# Editing a minibinder against an acyl-CoA thioesterase

A phenylalanine juts from a helix beside an exposed strand edge on this target, an acyl-CoA thioesterase from Acidobacteriota. A 94-residue minibinder lay across both features.

Target sequence: MRDVRLPESSCTLRAEVWFRDLDAMGHVNNAVFFSYFEQVRTRYWLTLVGETPGERDLSRISFVVVHAECDYASPAYLGERLLIGCRITEVRRTSFVFEYKVVATEADSSDAAVRVVATGKSVQVLYSWSEKKPVPVSDELRKKIEAREGAGVKFRAG

Starting binder: GEPGRYIAFVLAPFDDLGEEPESDYRLLISYAAQRPSYKFSPEQLEAAVKAAKYQLEMVKEMNKDGKYDDLEEALKSAKKTLKEVKADLKEAKS

Predicted complex (target, then binder):
Amino acid sequence: MRDVRLPESSCTLRAEVWFRDLDAMGHVNNAVFFSYFEQVRTRYWLTLVGETPGERDLSRISFVVVHAECDYASPAYLGERLLIGCRITEVRRTSFVFEYKVVATEADSSDAAVRVVATGKSVQVLYSWSEKKPVPVSDELRKKIEAREGAGVKFRAG
Amino acid sequence: GEPGRYIAFVLAPFDDLGEEPESDYRLLISYAAQRPSYKFSPEQLEAAVKAAKYQLEMVKEMNKDGKYDDLEEALKSAKKTLKEVKADLKEAKS
Repeated sequence: MRDVRLPESSCTLRAEVWFRDLDAMGHVNNAVFFSYFEQVRTRYWLTLVGETPGERDLSRISFVVVHAECDYASPAYLGERLLIGCRITEVRRTSFVFEYKVVATEADSSDAAVRVVATGKSVQVLYSWSEKKPVPVSDELRKKIEAREGAGVKFRAG
Repeated sequence: GEPGRYIAFVLAPFDDLGEEPESDYRLLISYAAQRPSYKFSPEQLEAAVKAAKYQLEMVKEMNKDGKYDDLEEALKSAKKTLKEVKADLKEAKS
């Protein structure tokens, strides 16, 4: 198992393993990891595009997910605490890539990561539901992503 | 660790606006993450086929015209998922 640290730019989410999330083997159900990814990327996005305190406006989620994958490195068990991180690693003309890492942390509530549980990737396309087509990543949005991610993000504009 | 699963899906924050149903995209995620170890009912598989077809159509539309990003990975993933869920449905009905 490799580096248990999350990249510095990561948006993070803490989760405790819930009993209802276990499969028959006593492991966190594989599908639950995609829910962790959904929650942490939503947090990332709302923070990036100008979340206001108080009520959140889900209409600001202006992308659709066209691909997601998860590589399961080790099981997670009831009572473990997880830290889920995501960051944007690539921005294209109308799409962008999140990468995820899920680590187990010490049971004593420290941020001390001890084990990589899973890694993941998803591809999002900026999308107009009214026009039913992809839309370009604006210069403003690219600048926001670059400011957050620094050298850790690759830009591929045509 | 074991290799991950490739899942192509559309997450639409506008489902509660009365638009075209994305139907059971969460079922499709559950299917992709748990296949083949979990036995899905024929009814669930029919719903998953419908969701997989919708997803493939969306990815195809986004991938045409050459004006958008190359989504070949997503297209392959959507095609594979549809093929798998159709095969599972056929087996469940036999």

All structures and binding outcomes here came from computational prediction, not measurement. Each mutant was compared with the parent, the best design up to that point, and replaced it only if predicted to be better. Edits always refer to the binder, and target residues are marked as such.

## Mutant 1

With G1→A, R5→S and D70→E swapped in, predicted binding ended up much like the parent's. In a shifted pose, A1 made a backbone hydrogen bond to target H27, and the longer E70 formed a salt bridge with target R92. S5 bonded to target D71 but gave up backbone pairing with target C70, and I7 left target F34. Gains and losses may have cancelled.

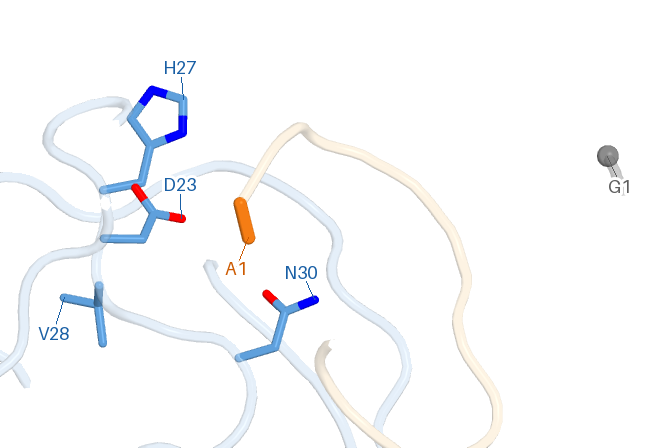
G1→A near target H27 and V28, with the old binder laid onto the new pose; close-ups show old side chains in gray, new ones in orange and target residues in blue. Each close-up shows one of several predicted models, with close polar atoms joined by dashes; only those that persist from model to model count as bonds in the text.

## Mutant 2

The G4→L, P13→V and M58→Y mutant seemed, in the prediction, to bind far less strongly. In the parent, G4 had paired with the backbone of target C70, and M58 had rested against target Y127 and W129. Added bulk may have disturbed either spot, but the mutant could not be placed reliably enough to tell.

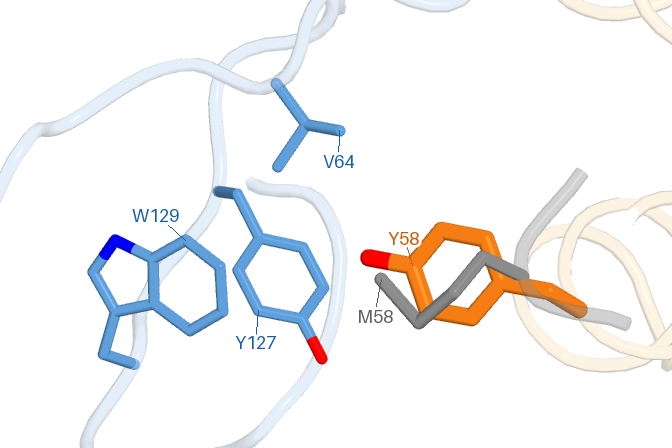
M58→Y with target V64, Y127 and W129.

## Mutant 3

Predicted affinity for G1→R, F9→H and R26→K dropped sharply. R1 gained a hydrogen bond to target N30. However, F9, in the binder's first strand, had covered target V65 and A68 and paired with target V66, whereas the more polar H9 only grazed V65. K26 kept the positive charge yet lost the salt bridge to target E38. Either loss could have mattered.

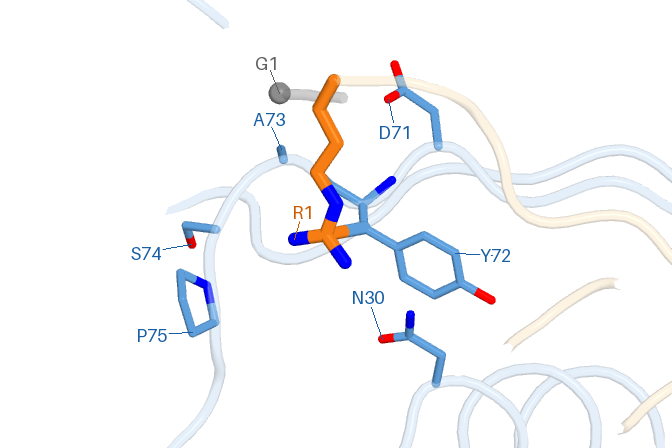
G1→R near target N30, Y72 and A73.

## Mutant 4

Swapping in G1→D, F9→L and A74→R gave a weaker predicted binder. D1 hardly engaged the target, and R74 still lay against target V66. L9 lost the phenylalanine's contacts as the pose moved, suggesting that hydrophobicity alone could not replace the ring.

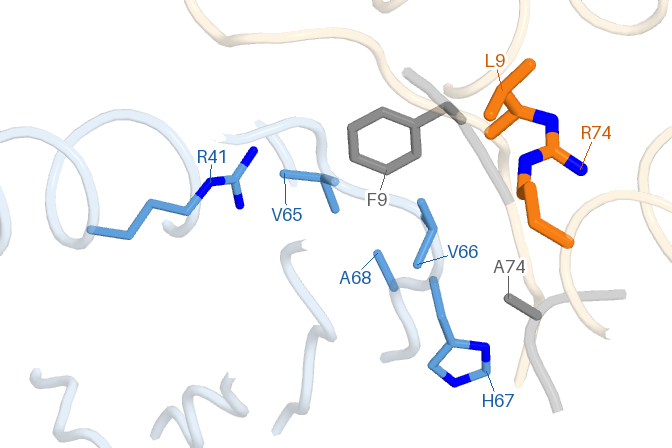
F9→L and A74→R near target V65, V66 and A68.

## Mutant 5

The L11→A, P13→D and F14→L mutant appeared to bind less strongly in the model. Shortening L11 loosened this loop's hold on target V65, and D13 brought a negative charge close to target E38, a likely repulsion. L14 found target W129, but the pose shifted and the first strand lost contacts.

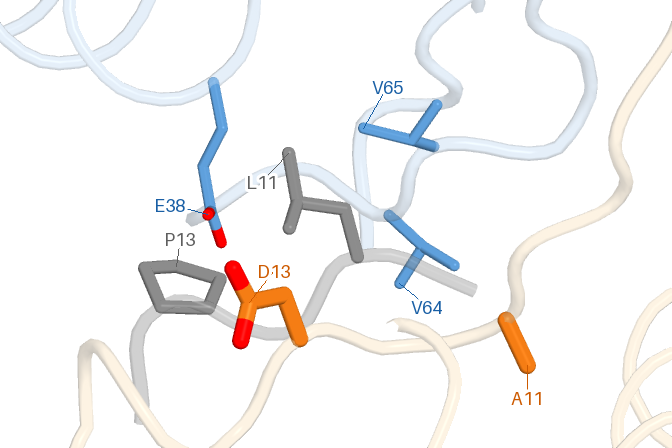
P13→D and L11→A with target E38, V64 and V65, the old binder laid onto the new pose.

## Mutant 6

Predicted affinity for D15→P, I29→V and S77→L went up, and this mutant became the parent. V29 stayed against target F34, while P15 only brushed target L58 and L77 skimmed target V66. These light contacts did little to explain the gain. The pose moved, however: F14 met target T42, D70 bonded to target R92 and S95, and R5 and I7 lost their backbone pairing.

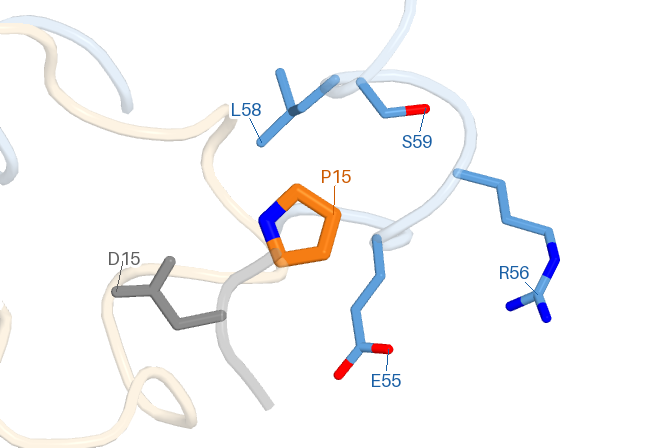
D15→P near target L58 and S59, with the old binder laid onto the new pose.

## Mutant 7

With I7→V, A8→E and Q34→N swapped in, the binder ended up stronger by prediction, and these edits were carried forward too. I7 had been only loosely engaged, but V7 nestled against target F34 and Y72 and paired with the backbone of target C70. Valine favors strands and plausibly fitted this hydrophobic spot well. E8 newly leaned on target H67 and E69, despite sharing the latter's charge. N34 preserved the hydrogen bond to target N29.

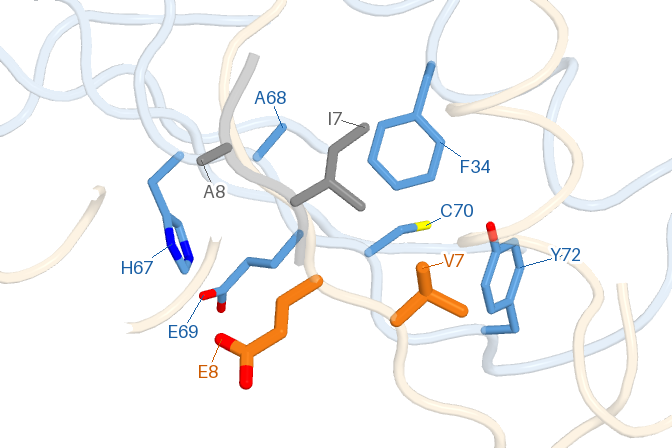
I7→V and A8→E among target F34, H67, E69, C70 and Y72, with the old binder laid onto the new pose.

## Mutant 8

The P3→G, Y6→K and A12→V mutant was predicted to bind about as strongly as the new parent. G3 lost contact with target P75, and V12 lost a backbone hydrogen bond to target V65. K6 replaced tyrosine's hydrogen bond to target E69 with a salt bridge, which may have compensated.

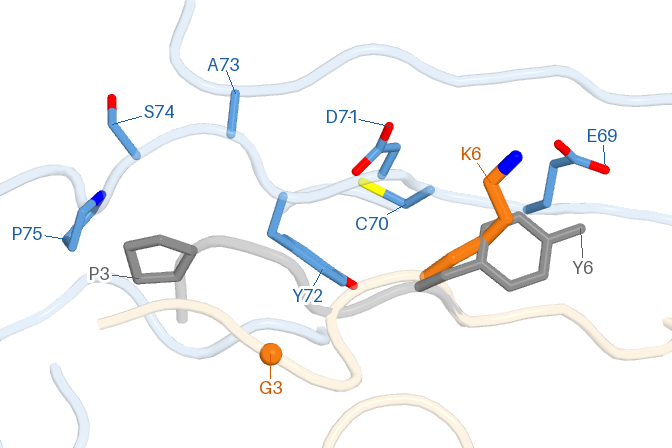
Y6→K and P3→G beside target E69 and P75.

## Mutant 9

Predicted affinity for E8→S, A12→V and L56→A stayed about the same. S8 removed the like-charge pairing with target E69, but also most of the contact there and with target H67. V12 again lost the backbone bond, and neither residue at position 56 held the target. These positions seemed fairly tolerant.

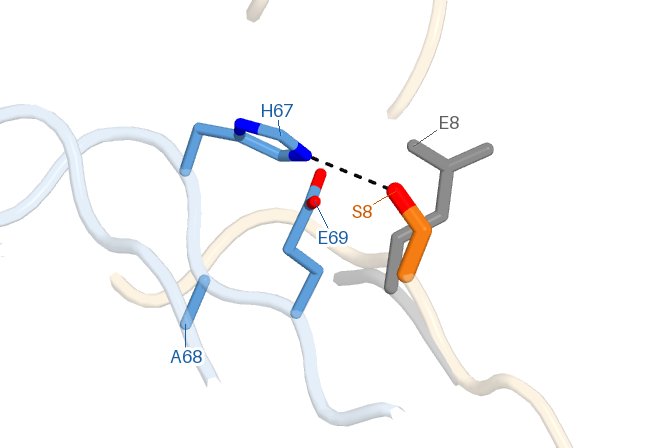
E8→S with target H67, A68 and E69.

## Mutant 10

Swapping in R5→A, F9→K and R26→F left a far weaker predicted binder. In the parent, the first strand now sat further along the target's edge than at the start: R5 paired with target Y72, while F9 paired with target A68 and touched target F34. Both positions came away in a shifted pose, and lysine was probably ill suited to that hydrophobic patch. Uncharged F26 could not bridge to target E38.

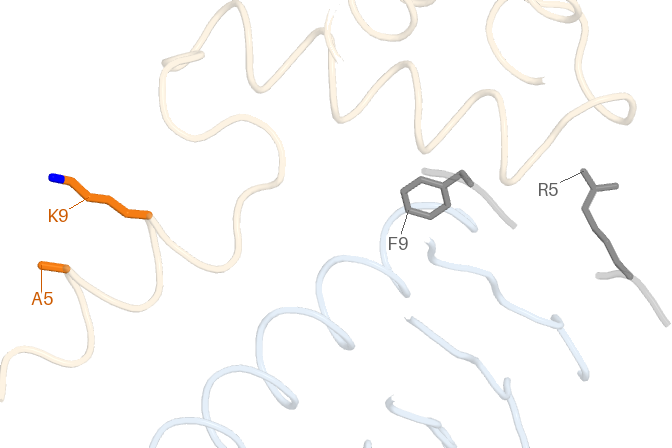
F9→K and R5→A, with the old binder laid onto the new pose and no target residue near enough to draw.

## Mutant 11

The E2→N, R5→L and Y68→D mutant looked weaker than the parent in the prediction. N2 let go of target M25, and L5 still touched target Y72 but without backbone pairing. D68 traded an aromatic contact with target P134 for a hydrogen bond to target T94, apparently too little to offset the losses.

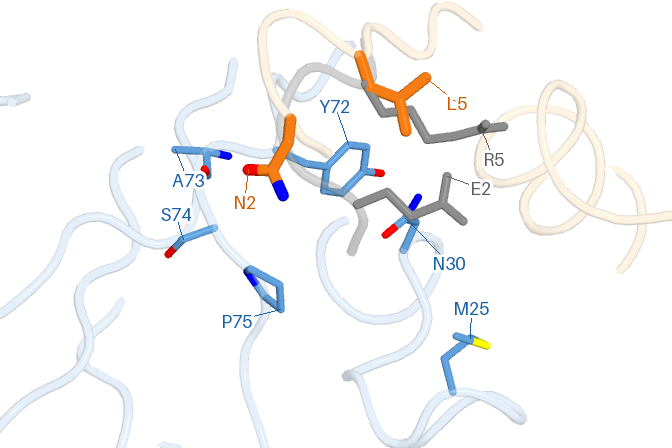
R5→L and E2→N near target M25 and Y72.

## Mutant 12

Predicted affinity for E2→R, R5→H and A33→I fell steeply. H5 retained the pairing with target Y72, while R2 only grazed target M25. A33, on the first helix, had sat against target N30 and A31. The bulkier I33 also reached target F34, but lost the backbone hydrogen bond to N30, and its neighbor N34 parted from target N29. Crowding may have pushed the helix out of place.

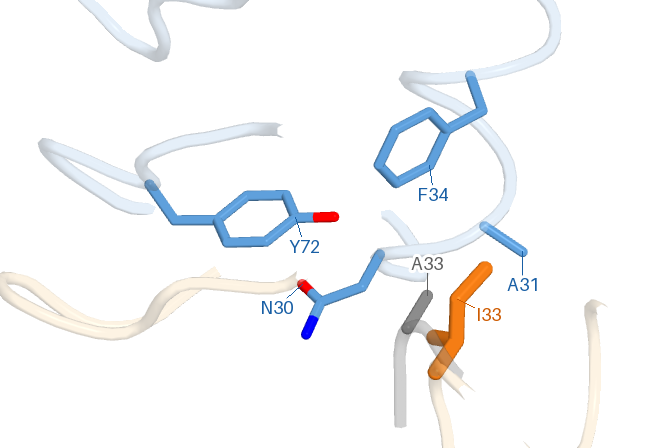
A33→I with target N30, A31 and F34.

## Mutant 13

With G1→P, E2→Q and N34→Y swapped in, the binder ended up far weaker in the model. P1 settled against target N30, F33 and Y72 but lost glycine's backbone bond to target V28, and Q2 left target M25. Y34 bonded to target D23 instead of N29, and A33 came off target A31, hinting that the ring was too large here.

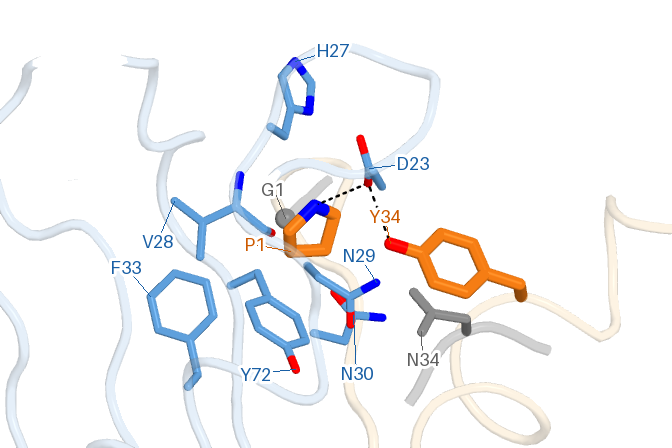
G1→P and N34→Y near target D23, V28, N29 and F33.

## Mutant 14

The E8→V, N34→S and M62→F mutant was expected to bind far less strongly. V8 lost contact with target H67 and E69, and S34 seemed too short to bond to target N29. F62 met target V64 and Y127 as methionine had, but M58 left target W129 and K64 released the backbone of target K132. The rigid ring may have displaced those neighbors.

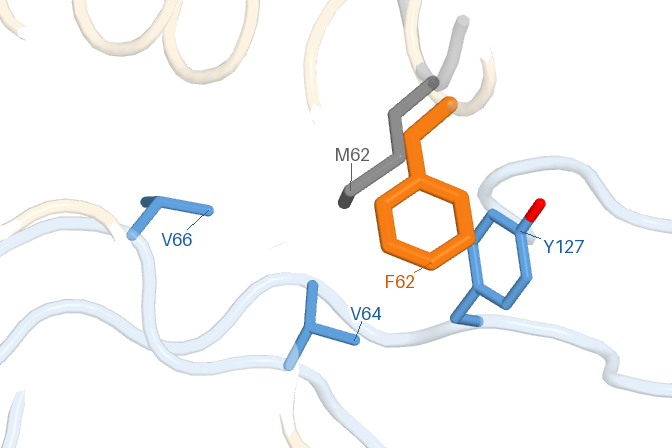
M62→F with target V64, V66 and Y127.

## Mutant 15

Predicted affinity for R5→D, A12→P and Y68→F went down. D5 kept its contacts with target Y72, and F68 stayed on target P134 while also reaching target T94. P12, lacking an amide hydrogen, lost the backbone bond to target V65. Valine had lost it too without an overall penalty, so the contacts left this decline unexplained.

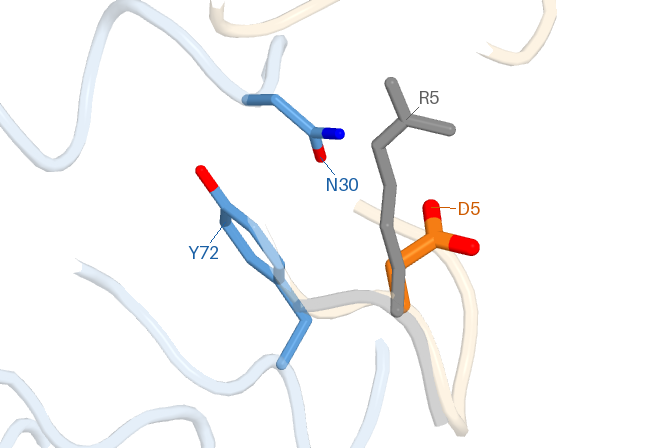
R5→D with target N30 and Y72.

## What this target wants from a binder

Mutant 7 was the best design overall, predicted to bind more strongly than the start and with a confidently modelled interface. It carried I7→V, A8→E, D15→P, I29→V, Q34→N and S77→L.

Final binder: GEPGRYVEFVLAPFPDLGEEPESDYRLLVSYAANRPSYKFSPEQLEAAVKAAKYQLEMVKEMNKDGKYDDLEEALKLAKKTLKEVKADLKEAKS

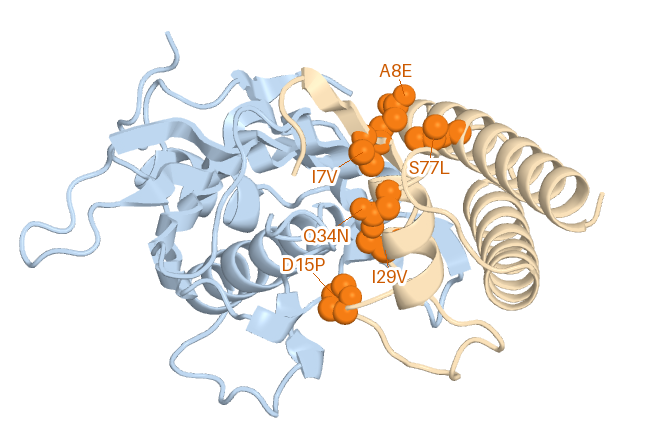
The final complex, with the target in pale blue, the binder in pale orange and side chains that differ from the start as orange spheres.

Because edits came in groups, each position's contribution remained an inference. The predictions favored a binder strand paired with target A68, C70 and Y72, with hydrophobic V7, aromatic F9 and helical V29 gathered around target F34. On the first helix, they favored arginine at 26 for target E38, a small alanine at 33 against target N30 and A31, and an amide at 34 for target N29.

Elsewhere, the favored design set flexible M58 and M62 against target W129, Y127 and V64, aromatic Y68 against target P134, and acidic D70 beside target R92. Binder positions 3, 6, 8 and 56 accepted some variation.

The predictions disfavored mutants that replaced F9 or R26, added bulk at 33, 58 or 62, removed the amide at 34, or placed an acid near target E38. New contacts often failed to make up for the strand pairing and helix bonds lost alongside them.